# Designing a minibinder against a DUF2958 protein

The target is a DUF2958 domain-containing protein from Bacteroides uniformis.

Target sequence: MCRLMTTQLAEALEGYPLYSQDGKGKEAVCRAVFALGPVRWFILEGNREDDDVILFGIVVGLMEDEYGYISLNELSDVELDLSAQGIGKLQVRQQ

Starting binder, the first template: RFVHILKNKETGSKSFYIDEKNWNRREKKKKRLKIKSSALKSPGIAGENYKQITEEEAKKLLEEGKYEEVDL

All structures and outcomes described here are computed predictions, and none has been measured.

1. The first mutant carries the binder mutations D19E, E20N and K41G, all in loops. E20 rests against target K26, which D19 only grazes, and K41 brushes target Q85. The combination is predicted to be severely damaging, so the template stays. The mutant cannot be placed reliably on the target, leaving no contacts to show which change matters.

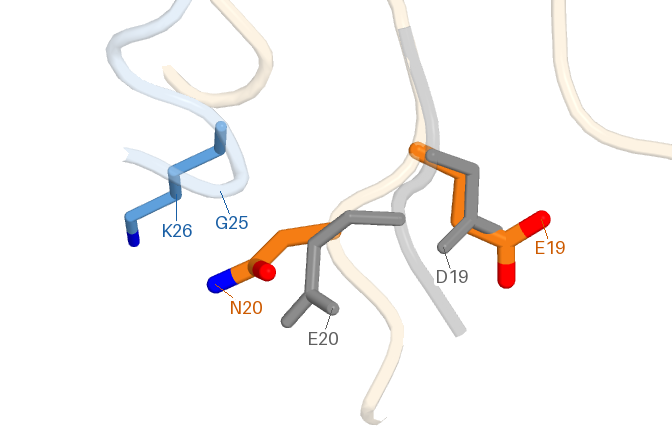
E20N and D19E near target G25 and K26, with old side chains gray, new ones orange and target residues blue. Here and below, any dashes link polar atoms that lie close in one sampled model; the description keeps to bonds found in a majority of the models.

2. Next come W23S, R26L and P43D. Loop residue W23 lies against target L44, F56, I58 and Y67, while R26 in the first helix meets target D22 and P43 touches target I87. This set is predicted to be highly damaging and is dropped. No dependable pose emerges. Serine probably cannot cover tryptophan's hydrophobic patch, though the other mutations may contribute.

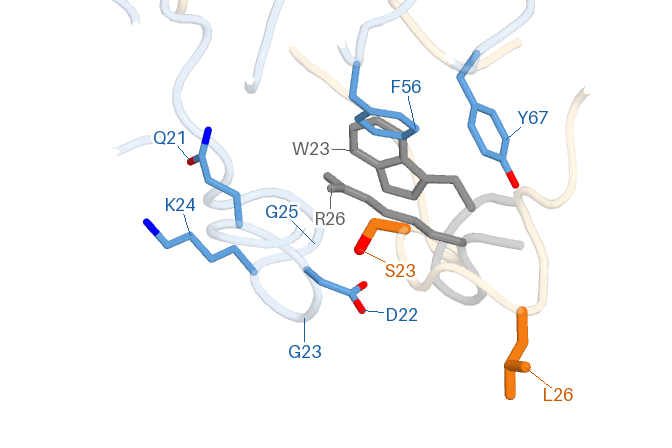
W23S and R26L laid onto the template's pose, with target Q21, D22, G23, K24, G25, F56 and Y67.

3. A46E changes a loop alanine that has no lasting contact with the target. The mutation is predicted to be advantageous, and this mutant becomes the template. E46 forms a salt bridge with target R93. A few contacts shift elsewhere, including new packing of binder I5 on target F42, but the added charge pair is the likeliest reason for the gain.

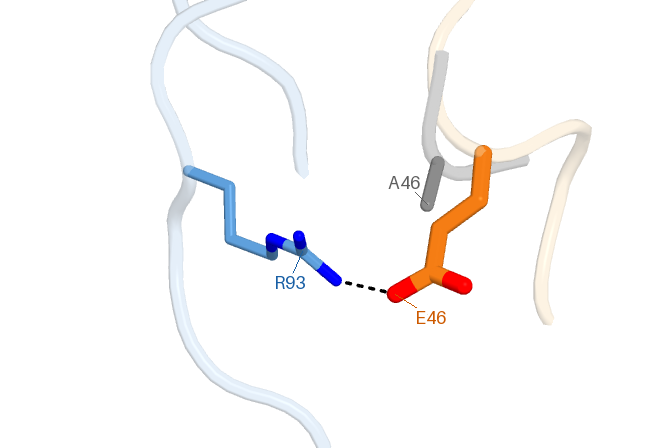
A46E beside target R93.

4. This mutant combines R25T, I35N and Y50F. Helical R25 contacts target Y19, D22, E45, F56 and Y69. In the loops, I35 sits against target W41, E74, L75 and V78, and Y50 lies on target R40 and F42, hydrogen bonding to the arginine. Together the mutations are predicted to be very damaging, and none is kept. T25 loses its hold, N35 keeps only target W41, now with a hydrogen bond, and F50 keeps only target F42. Any of these losses could be responsible.

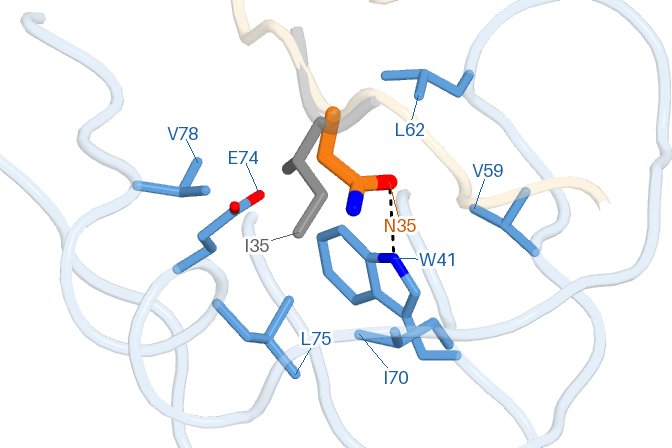
I35N among target W41, V59, L62, I70, E74, L75 and V78.

5. F2A, K28W and I45Y are tried together. Near the binder's N-terminus, F2 covers target I58, D65, E66 and Y67. Helical K28 also touches that tyrosine, and loop residue I45 makes a backbone hydrogen bond to target R40. The set is predicted to be damaging, and the template stands. A2 retains the backbone bond to target D65 but packs only against Y67, while binder W28 and Y45 make glancing contacts. Reduced packing is a plausible cause, with no single mutation isolated.

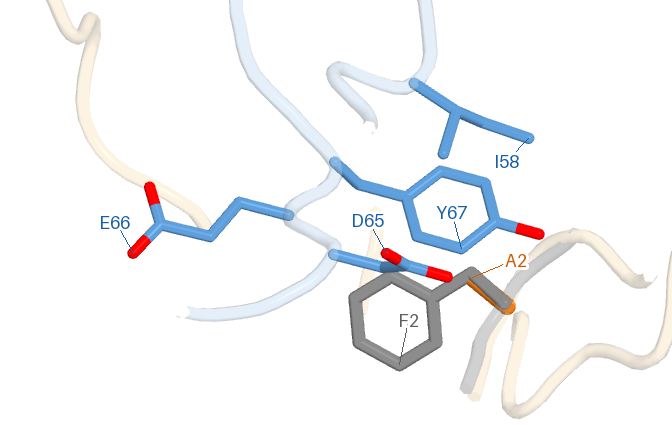
F2A with target I58, D65, E66 and Y67.

6. I5P alters a residue in the binder's first strand that leans on target F42. It is predicted to be severely damaging and is discarded. P5 makes no steady target contact, and distant binder loops shift their contacts. Proline lacks an amide hydrogen and restricts the backbone, so it may distort the strand.

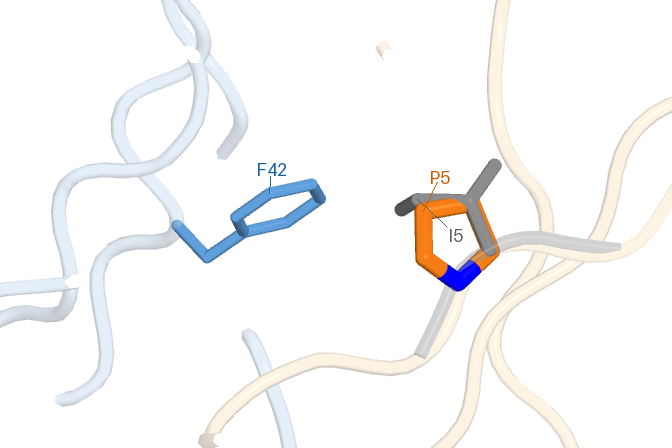
I5P near target F42.

7. Three loop positions change in F2M, E20R and T54D. F2 lies across target I58, D65, E66 and Y67, E20 touches target K26, and T54 has no regular partner on the target. Predicted to be advantageous, all three pass into the template. M2 preserves the phenylalanine's contacts, R20 skims target G25, K26 and Y67, and D54 stays off the interface. Methionine seems long enough to cover a patch that alanine cannot, but the contacts do not explain the gain.

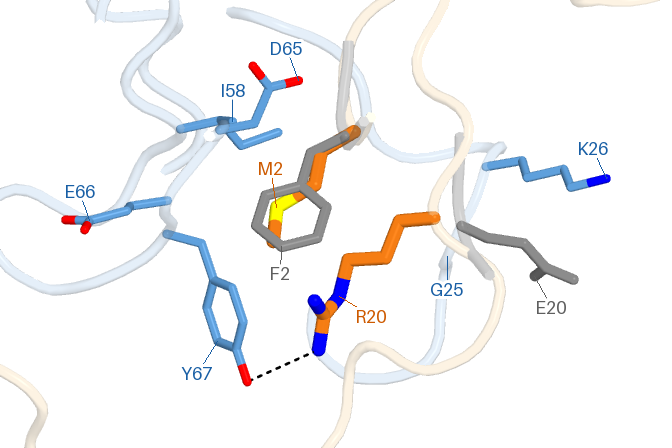
F2M and E20R with target G25, K26, I58, D65, E66 and Y67.

8. R26L, K31R and P43Y follow. In the template, R26 forms a salt bridge with target D22, loop residue K31 pairs its backbone with that of target Y69, and P43 rests on target L82 and I87. The result is predicted to be highly damaging and is not carried forward. L26 loses the bridge, R31 adds contacts with target Y67, and Y43 keeps proline's partners. Nearby, binder K41 and I45 lose backbone bonds to the target, so a reshaped loop may matter alongside the lost charge pair.

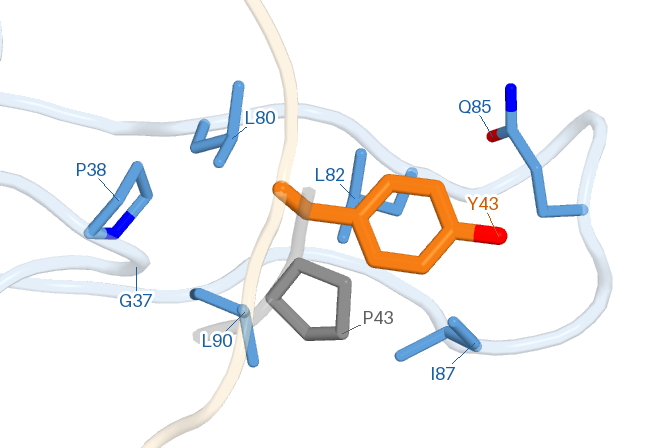
P43Y with target G37, P38, L80, L82, Q85, I87 and L90.

9. K51E reverses the charge of a loop residue with no persistent target contact. This single mutation is predicted to be very damaging, so lysine stays. E51 makes no steady contact either, and the interface contacts offer no explanation.

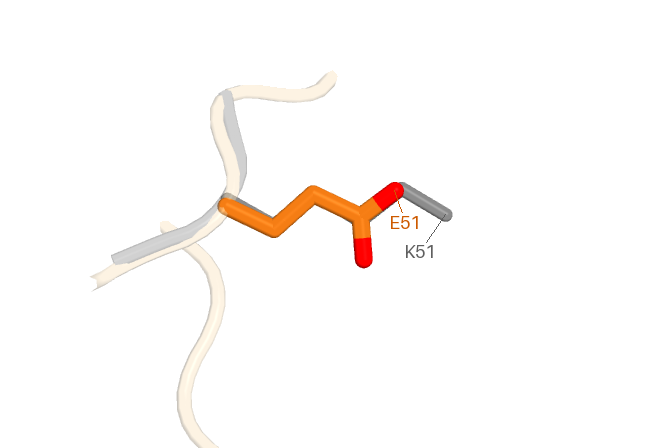
K51E, with no target residue close enough to draw.

10. H4R and F16M change the first and second strands, and G47Y changes a loop. H4 has no stable target contact, F16 sits on target C30 and F42, and G47 grazes target Q95. The trio is predicted to be advantageous and gives the new template. R4 remains off the interface, M16 keeps target F42, and Y47 hydrogen bonds to target R93. Binder R25 also gains a salt bridge with target D22. These polar links may outweigh some lost packing, though no one mutation can take the credit.

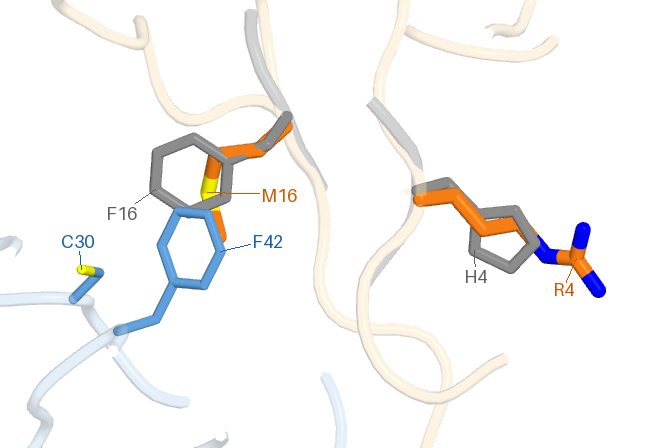
F16M and H4R with target C30 and F42.

11. The next mutant has V3W, N22G and K34R. In the first strand, V3 nestles among target F42, I58 and V60, with a backbone bond to target D65. In the loops, N22 brushes target Y67 and K34 has no steady target partner. The mutations are predicted to be severely damaging and are set aside. No trustworthy pose results. Tryptophan may be too large for valine's site, although glycine could also loosen the loop before binder W23.

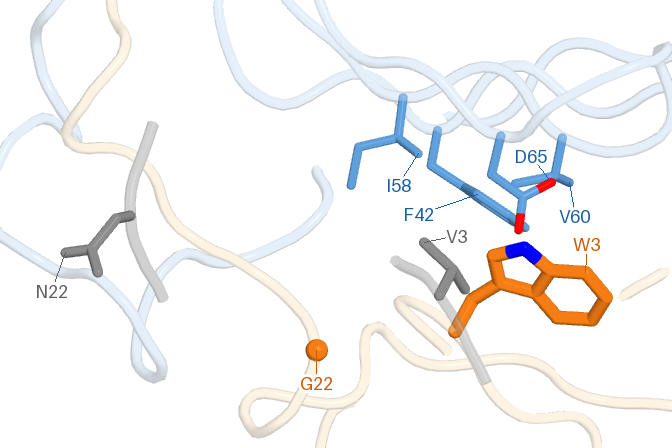
V3W and N22G with target F42, I58, V60 and D65.

12. W23G, on its own, removes the ring system that covers target L44, F56, I58 and Y67. The change is predicted to be highly damaging, and tryptophan is retained. Binder G23 merely skims target G23 and G25, and binder residues 24 to 26 rearrange their contacts. This suggests that the large aromatic side chain both covers the hydrophobic patch and holds its own loop in place.

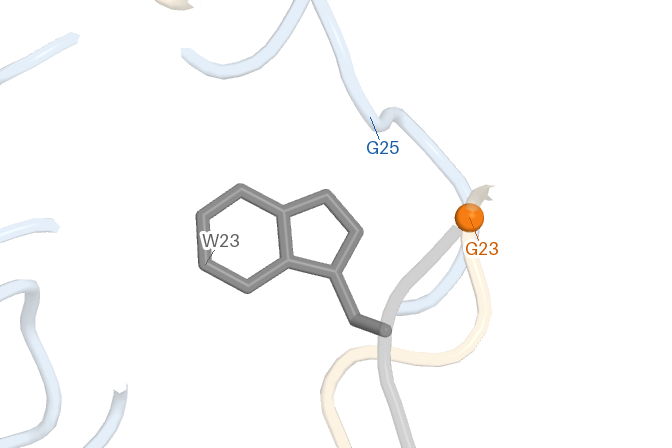
W23G near target G25, with the old binder laid onto the new pose.

13. K41E reverses the charge of a loop residue whose backbone hydrogen bonds to target Q85. It is predicted to be tolerated, with essentially no change, and the template keeps lysine. E41 makes the same bond, probably because a backbone contact depends little on side-chain charge.

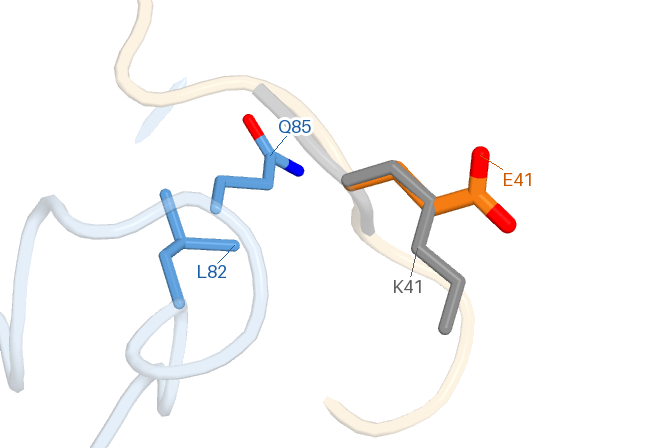
K41E with target L82 and Q85.

14. I5R changes the first-strand isoleucine, which by now only grazes target F42. Arginine here is predicted to be very damaging and is not adopted. The mutant has no reliable placement. Since proline also fares badly and the template barely uses this contact, I5 may chiefly support the binder's own fold.

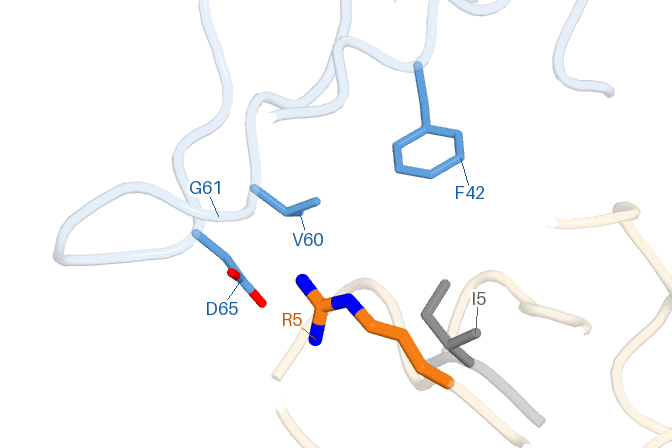
I5R with target F42, V60, G61 and D65.

15. R20Q replaces a loop arginine that now lies against target Y67. The swap is predicted to be tolerated, making little difference, and the template is unchanged. Q20 lightly touches target G25, K26 and Y67, so a positive charge here appears dispensable.

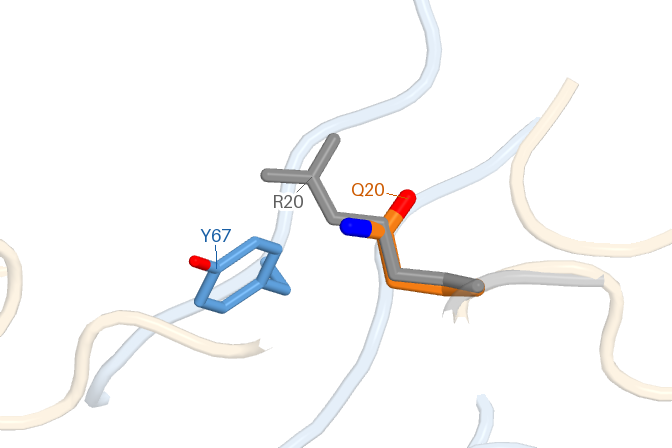
R20Q beside target Y67.

16. S42A, P43Y and N49R all fall in loop regions. S42 skims target G37, P38, L80 and L82, P43 rests on target L82 and I87, and N49 brushes target Q95. The combination is predicted to be severely damaging and is dropped. A42 packs against target L82, but Y43 and R49 hold no steady contact, and binder E46 loses its bridge to target R93. Proline may set this loop's shape, although it is never replaced alone.

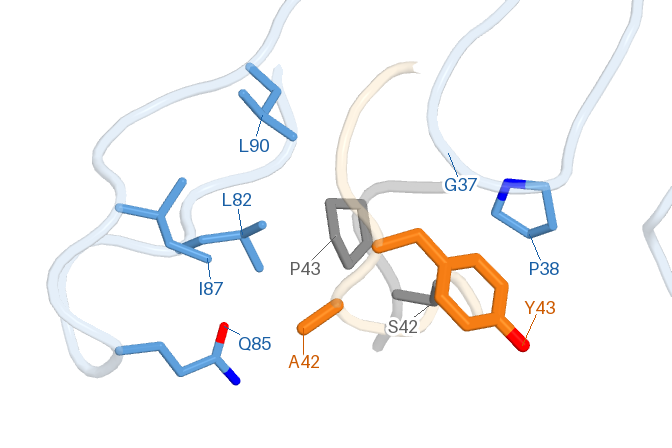
S42A and P43Y with target G37, P38, L82, Q85, I87 and L90.

The best design overall is mutant 10, which carries F2M, H4R, F16M, E20R, A46E, G47Y and T54D. Together these are predicted to be strongly advantageous over the start, and the interface is modelled with confidence.

Final binder: RMVRILKNKETGSKSMYIDRKNWNRREKKKKRLKIKSSALKSPGIEYENYKQIDEEEAKKLLEEGKYEEVDL

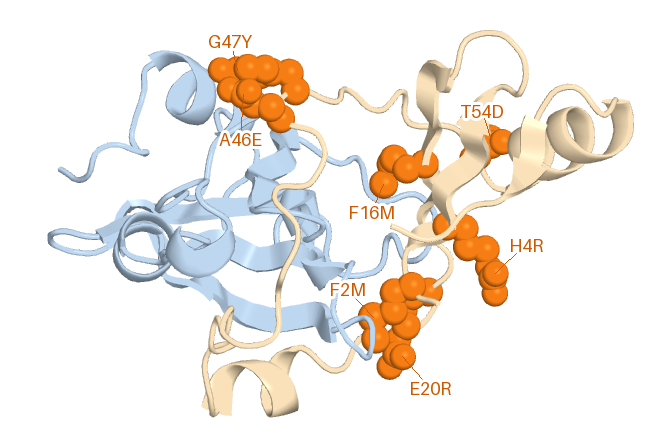
The whole final complex, with the target pale blue, the binder pale orange and side chains that differ from the start as orange spheres.

The predictions favor a binder that covers the target's hydrophobic strands with side chains of matching size. That means a large aromatic at binder position 23 and, less certainly, methionine or phenylalanine at 2 and a compact valine at 3, all meeting target I58. Mutants with several changes also point toward keeping binder I35 against target W41 and the adjacent helix, binder Y50 on target R40 and F42, and binder P43 beside target L82 and I87.

Around this core, the predictions favor complementary polar groups, most clearly glutamate at binder position 46 facing target R93. Binder Y47 shares that partner, and binder R25 pairs with target D22 and E45. Binder positions 20 and 41 each accept a change of charge. The clearest things to avoid in the binder are removing the W23 side chain, placing proline or arginine at 5, and putting glutamate at 51, even though the last two positions have little or no contact with the target.